# Shaping a minibinder for a carboxyltransferase domain-containing protein

The target is a carboxyltransferase domain-containing protein. Its binding site is made almost entirely of loops, where prolines and glycines lie among hydrophobic side chains and a few arginines.

Target sequence: MEAAAEDHTRTVIIPVCYGGELGPDLEYVATEHGLTPDEVIAIHTSGDYLVHMIGFAPGFPYLGGLSEKIATPRRPTPRLRVEAGTVGIGGKQTGVYPVSTPGGWQCIGRTPLALFRPVEDPPSLLAAGDRVRFVSISLQEYLEQKEGER

The starting design, a 93-residue minibinder: SRYEEYYIRLEFFSFFMFIMDEGKVSIKYVMAFLNILAEENPKLKPIIEKYAKKFEKVFEENEDSDEETLIRKVMKLMQEMMEELLEELRRLQ

In silico complex, binder last:
Amino acid sequence: MEAAAEDHTRTVIIPVCYGGELGPDLEYVATEHGLTPDEVIAIHTSGDYLVHMIGFAPGFPYLGGLSEKIATPRRPTPRLRVEAGTVGIGGKQTGVYPVSTPGGWQCIGRTPLALFRPVEDPPSLLAAGDRVRFVSISLQEYLEQKEGER
Amino acid sequence: SRYEEYYIRLEFFSFFMFIMDEGKVSIKYVMAFLNILAEENPKLKPIIEKYAKKFEKVFEENEDSDEETLIRKVMKLMQEMMEELLEELRRLQ
């Protein structure tokens, strides 16, 4: 067994500010499942997600492993704009929008990390086979990390 | 640059996935996509505005078409637009 090929088993930590303006659907997801928003966050951050790179997709991170306890259908009316970095739930799937685009997933938070960095090689933060864990951060931490270093 | 081309392809692919998830397409979401694309790529705005008019015409001419036919025509025009935008980016380098 070629276990422990580091390129195939790494874990990427994605900080997420949940709720508020950055996750406008968090309370909806919580209500639909009889949970509090904090319980949704706890369940979502407890997941050990696998990046299922769809071979035809250039870096849209489809993640397997979402708990059925928070799986939520897409919005009946999609938003005209979901910002890059938005963390969402769509049916039994969770993921992070790599670019801004119209979108119908439930928006539960946003990461300050850039999943697509066009001047880097490779430009995508995530790769097929990566593991992902989400960690909750405050709005202040989000804003500080979003500004980054100069 | 080639990184700008990669970004353009990712924007189009993300919108393609949105259309496939929805199983339908409307002019409102096409225009939202074009607005995002123009905001992020100001130098390409003249081409994007040209295609905005072409999309409006496709929707007007296909009011009676079934969803599959409309999606196919929209996606064909999207492909044409992406190729023209990528060609323009190469020319500007």

The binder's first helix runs along the target from Pro118 and Phe116, past Val99 and Pro102, to Arg74. Its second helix covers the target's Pro78, Leu80 and Arg81. All structures and binding outcomes here come from prediction, and none has been measured.

## Design 1: Leu10→Tyr/Phe18→Ser

For Leu10→Tyr/Phe18→Ser, the predicted binding verdict is strongly unfavorable. In the starting binder's first helix, Leu10 rests against the target's Pro98, Val99 and Phe116, while Phe18 covers Pro78, Pro102 and Gly103.

The variant cannot be placed reliably on the target. Tyrosine may crowd one spot and serine may leave the other bare, but their effects cannot be separated. The starting design stays.

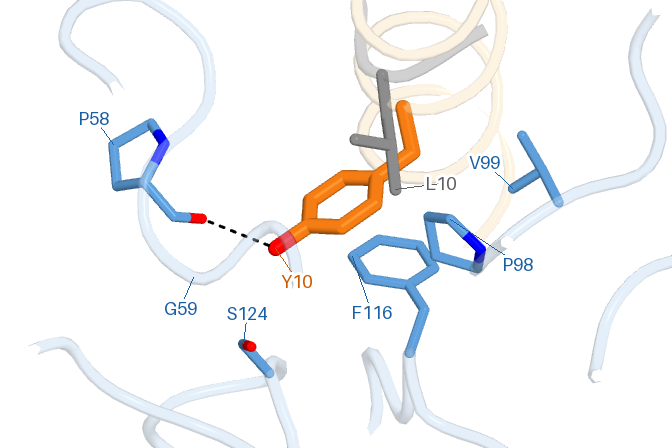
Leu10→Tyr, with the old side chain in gray, the new one in orange, and target residues including Pro98, Val99 and Phe116 in blue. Dashes in these pictures mark polar contacts in a single prediction; the description keeps to bonds found in a majority of the models.

## Design 2: Tyr29→Met

The Tyr29→Met variant's predicted grip is far looser than before. Tyr29, on the binder's second helix, lies against the target's Pro78 and Leu80 and hydrogen-bonds to the Pro78 backbone.

Methionine offers neither a ring nor a hydroxyl, which may be why no convincing complex emerges. Tyrosine is kept.

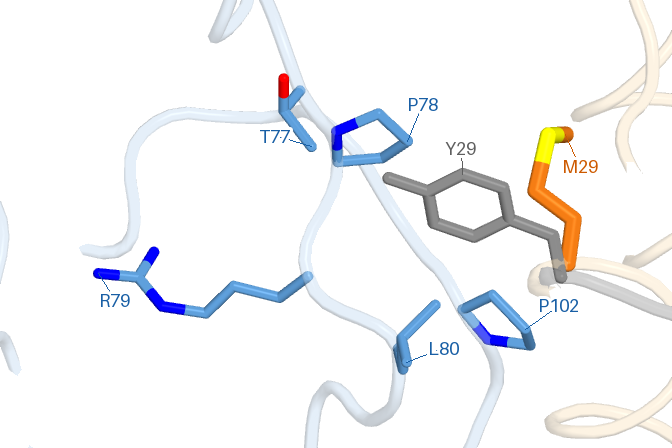
Tyr29→Met beside the target's Pro78, Leu80 and Pro102.

## Design 3: Met17→Phe/Glu22→Gln

Given Met17→Phe/Glu22→Gln, the binder is expected to bind the target better. Met17, in the first helix, has no consistent partner, whereas phenylalanine reaches the target's Ile54 and Phe60. Glutamine at position 22 gives up a salt bridge to the target's Arg74 but still touches Pro78.

Burying a rigid ring against hydrophobic residues plausibly outweighs the lost charge pair, though neither replacement is tested alone. Both are carried forward in the new best design so far.

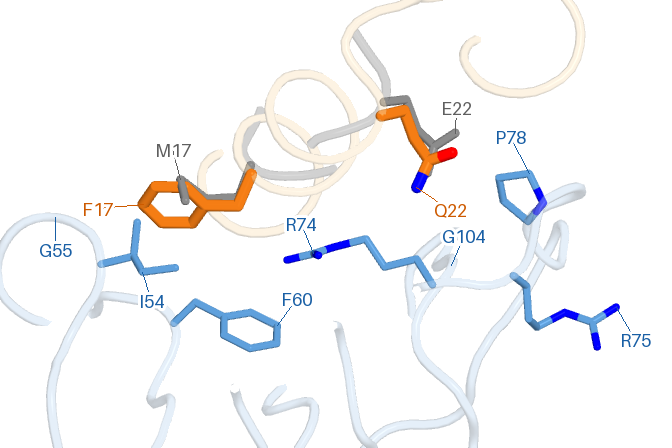
Met17→Phe/Glu22→Gln with the target's Ile54, Phe60, Arg74 and Pro78.

## Design 4: Glu11→Leu

In the prediction, the Glu11→Leu variant seems to bind more strongly than the best design so far. Old and new side chains both sit against the target's Val99, so this first-helix position gains no new partner.

The benefit probably comes from a better chemical match: leucine can shield valine from water without holding a charge against a nonpolar surface. Leu11 is carried forward.

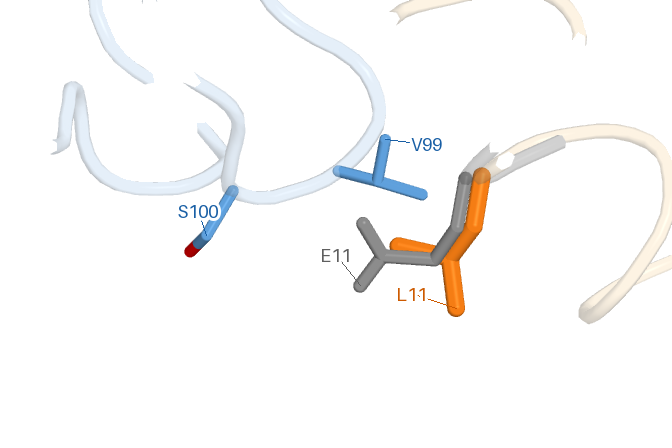
Glu11→Leu next to the target's Val99 and Ser100.

## Design 5: Tyr3→Glu/Tyr7→Leu

Versus the best design so far, Tyr3→Glu/Tyr7→Leu is predicted to bind about equally well. At the start of the first helix, Tyr3 touches the target's Pro118, Asp121 and Pro123 and hydrogen-bonds to Asp121. Glutamate retains only Pro118.

Leucine at position 7 keeps the target's Phe116 but loses Val99, while the binder's Gln22 picks up Pro78, a contact that comes and goes between models. This end of the helix appears tolerant, but neither replacement is adopted.

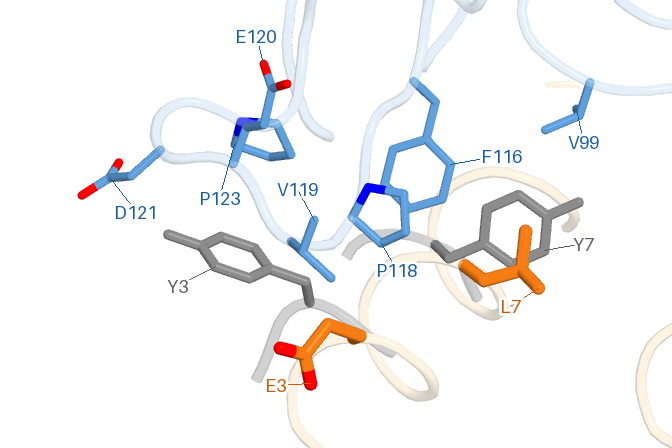
Tyr3→Glu/Tyr7→Leu with the target's Val99, Phe116, Pro118, Asp121 and Pro123.

## Design 6: Phe13→Ile/Ala32→Leu

The computed verdict on Phe13→Ile/Ala32→Leu is heavily unfavorable. Beforehand, Phe13 on the first helix leans on the target's Ala57 and Pro58, and Ala32 on the second meets Leu80.

The variant has no trustworthy bound arrangement. Isoleucine may be a poor stand-in for a flat ring, or leucine may be too bulky where alanine fits, and the pair cannot tell us which. Both are dropped.

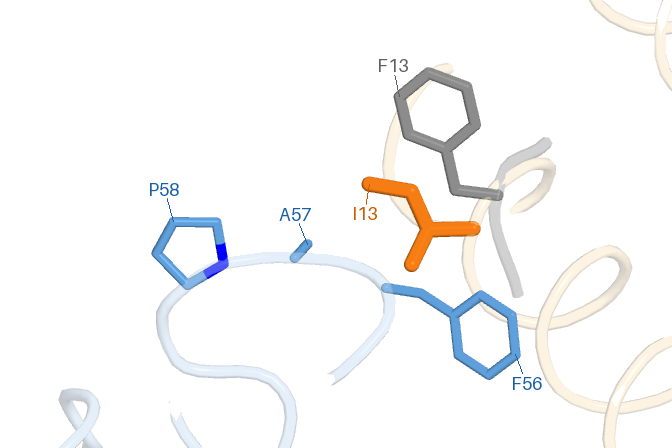
Phe13→Ile near the target's Phe56, Ala57 and Pro58.

## Design 7: Ser14→Thr

The Ser14→Thr variant's modelled grip is essentially no tighter or looser than before. Ser14, in the first helix, touches the target's Thr101, and threonine keeps that contact while adding Val99.

There seems to be room for an extra methyl group, but little reward for it. Serine stays.

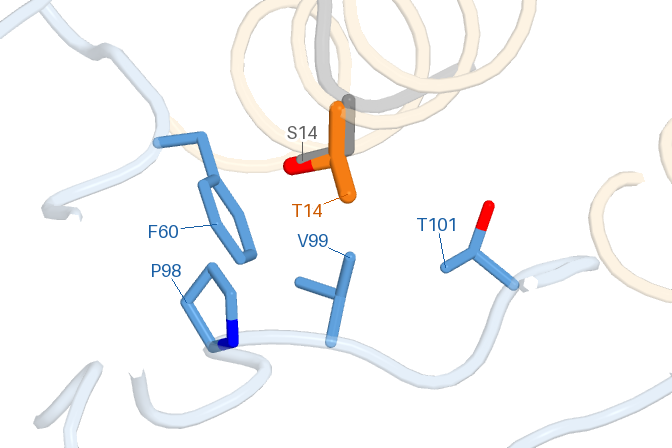
Ser14→Thr among the target's Phe60, Pro98, Val99 and Thr101.

## Design 8: Tyr7→Leu

With Tyr7→Leu alone, the binder is expected to bind much as it already does. As in design 5, leucine holds on to the target's Phe116 and lets go of Val99, and the binder's Gln22 meets Pro78.

A medium-sized hydrophobic side chain apparently does this job as well as an aromatic one. With nothing gained, Tyr7 remains.

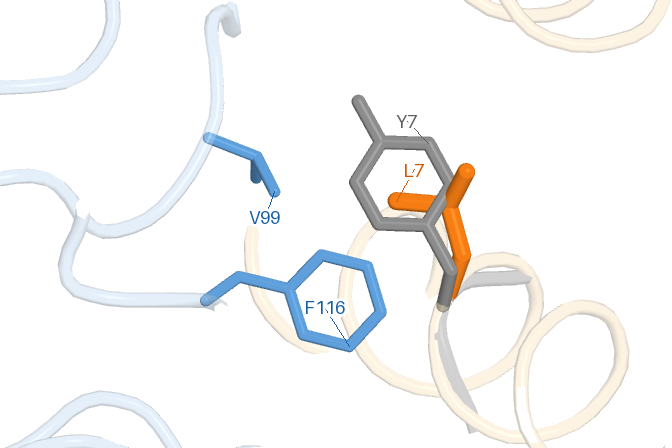
Tyr7→Leu beside the target's Val99 and Phe116.

## Design 9: Phe18→Val

The Phe18→Val variant appears, by prediction, to bind less strongly than the best design so far. Valine still meets the target's Pro102 and Gly103 but falls short of Pro78.

The ring's value probably lies in spanning prolines from separate loops. New contacts elsewhere, from the binder's Phe16 to the target's Phe56 and from Gln22 to Pro78, do not make up the difference. Phe18 is retained.

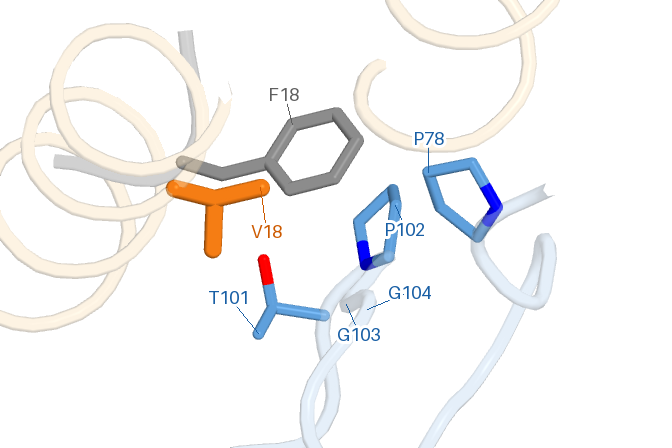
Phe18→Val with the target's Pro78, Pro102 and Gly103.

## Design 10: Phe15→Leu

Compared with the best design so far, Phe15→Leu is computed to bind worse. Phe15, in the first helix, presses on the target's Pro102, while leucine only grazes Thr101. The binder's Phe13 also loses touch with the target's Pro58.

Aromatic faces pair well with proline rings, so hydrophobicity alone may not be enough here. The replacement is set aside.

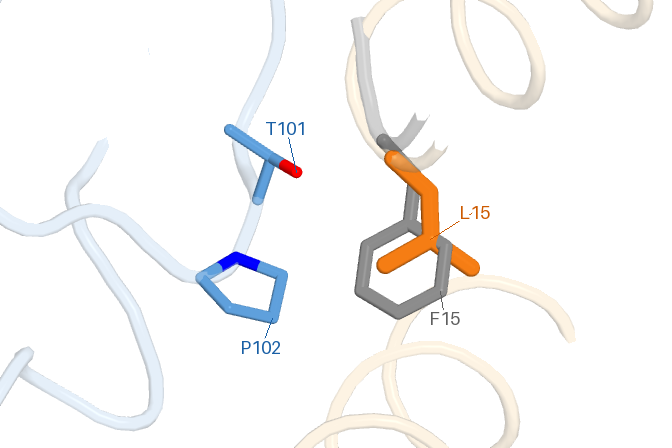
Phe15→Leu next to the target's Thr101 and Pro102.

## Design 11: Tyr29→Phe

For Tyr29→Phe, the predicted verdict is sharply unfavorable. The ring still lies against the target's Pro78 and Leu80, but the hydrogen bond to the Pro78 backbone is gone.

Because only the hydroxyl is removed, this is good evidence that the bond matters, perhaps by fixing the second helix in place against the loop. Tyr29 stays.

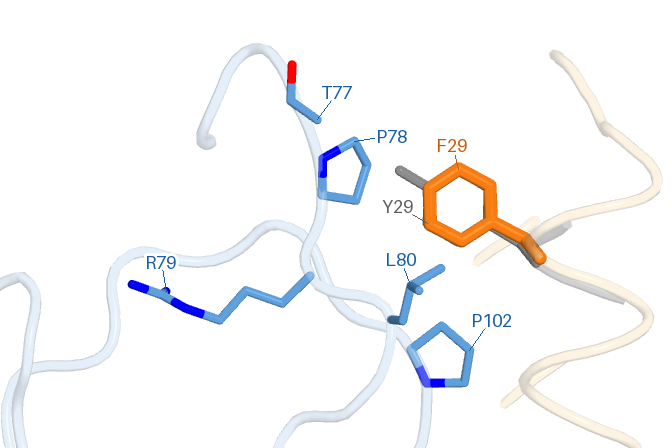
Tyr29→Phe alongside the target's Pro78, Arg79 and Leu80.

## Design 12: Ile36→Glu

The Ile36→Glu variant's computed hold is much looser than before. Ile36, on the second helix, nestles against the target's Arg81, Ser100 and Thr101. With glutamate, no dependable complex is found.

A nearby arginine might seem to invite an acid, but polar residues also present carbon surfaces, and burying a charge against them is probably costly. Isoleucine is kept.

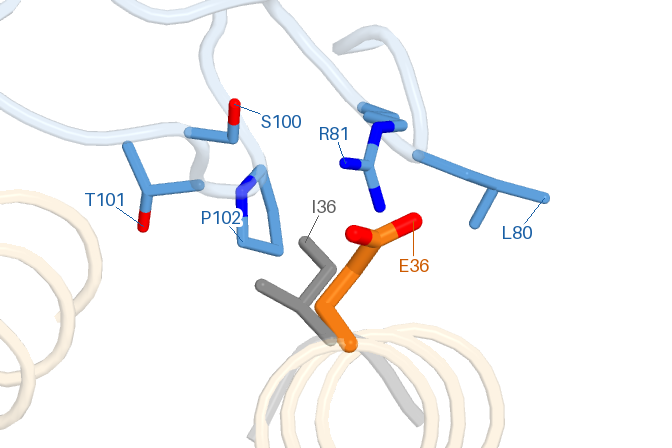
Ile36→Glu, with the variant laid onto the earlier design's pose, near the target's Arg81, Ser100 and Thr101.

## Design 13: Tyr7→Glu/Leu10→Met

If the binder receives Tyr7→Glu/Leu10→Met, it is expected to bind worse. Glutamate at position 7 loses the target's Val99 and only brushes Phe116. Methionine at position 10 keeps Pro98 and Val99 but trades Phe116 for Gly59, and the binder's Phe13 slips off the target's Pro58.

Uncovering Phe116 is a plausible cause, although neither replacement can be blamed individually. Neither is carried forward.

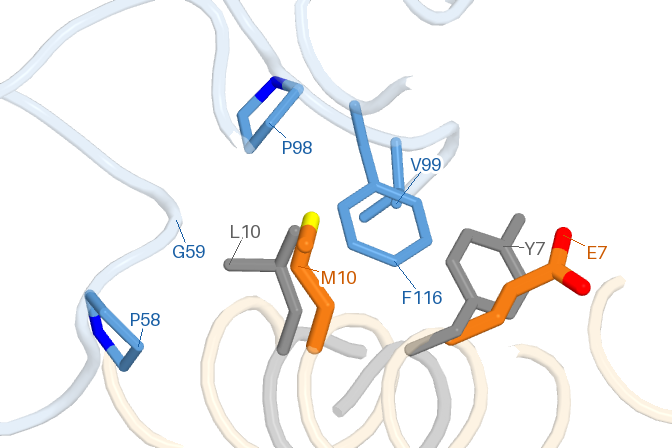
Tyr7→Glu/Leu10→Met with the target's Gly59, Pro98, Val99 and Phe116.

## Design 14: Tyr29→Glu

Modelling suggests that the Tyr29→Glu variant binds less strongly than the best design so far. Glutamate loses the backbone hydrogen bond and makes only glancing contact with the target's Pro78, Leu80 and Pro102.

Like methionine and phenylalanine, a charged glutamate has no side-chain donor to offer a backbone carbonyl. The contacts do not explain why its penalty is milder than theirs. Tyrosine remains.

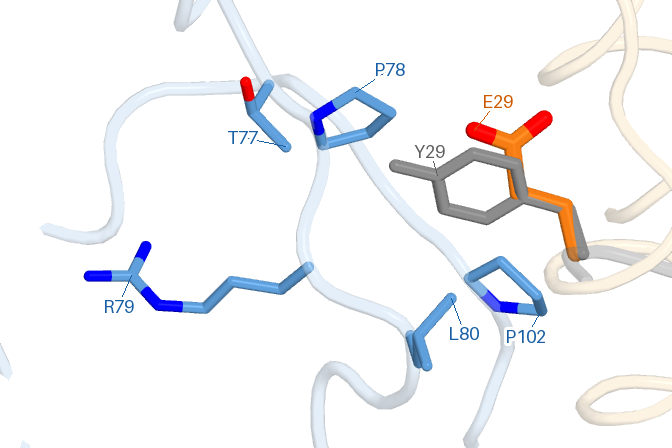
Tyr29→Glu near the target's Pro78, Leu80 and Pro102.

## Design 15: Phe18→Arg

Against the best design so far, Phe18→Arg is predicted to bind far worse. Phenylalanine covers the target's Pro78, Pro102 and Gly103, whereas the arginine variant finds no reliable seat.

Arginine has the length that valine lacks, but its flexible, charged side chain probably suits this largely nonpolar patch poorly. It is not adopted.

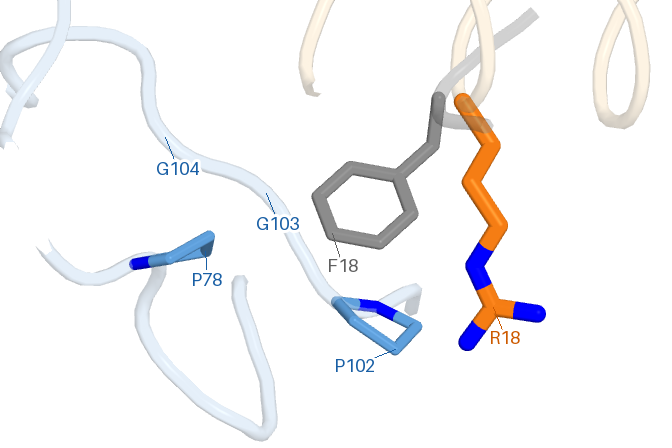
Phe18→Arg with the target's Pro78, Pro102, Gly103 and Gly104.

## The final design

The best overall is design 4, which carries Glu11→Leu/Met17→Phe/Glu22→Gln. It is predicted to bind far better than the start, and its interface is modelled with confidence. In that model, the binder's Phe17 reaches the target's Tyr62 and Trp105 as well as Ile54 and Phe60.

Final sequence: SRYEEYYIRLLFFSFFFFIMDQGKVSIKYVMAFLNILAEENPKLKPIIEKYAKKFEKVFEENEDSDEETLIRKVMKLMQEMMEELLEELRRLQ

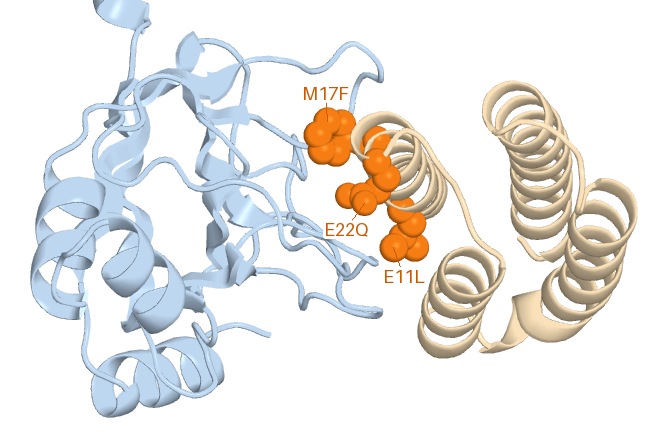
The whole final complex, with the target in pale blue, the binder in pale orange, and the side chains from Glu11→Leu/Met17→Phe/Glu22→Gln as orange spheres.

## What this target wants from a binder

The predictions favor aromatic rings against the target's prolines. On the binder, that means phenylalanine at positions 15 and 18, and tyrosine at 29, whose hydroxyl bonds to the target's Pro78 backbone. They also favor hydrophobic cover nearby: leucine at 11 over the target's Val99, isoleucine at 36 beside Arg81, and probably phenylalanine at 17 against Ile54 and Phe60.

The binder's Leu10, Phe13 and Ala32 look worth keeping, though that evidence comes only from paired replacements. There is more freedom at position 3, at 7 if it stays hydrophobic, and at 14, where serine and threonine fare alike.

The changes to avoid, according to the predictions, are shrinking the central rings, removing the Tyr29 hydroxyl, and placing charge at packed positions such as 18, 29 and 36, even when an opposite charge sits nearby.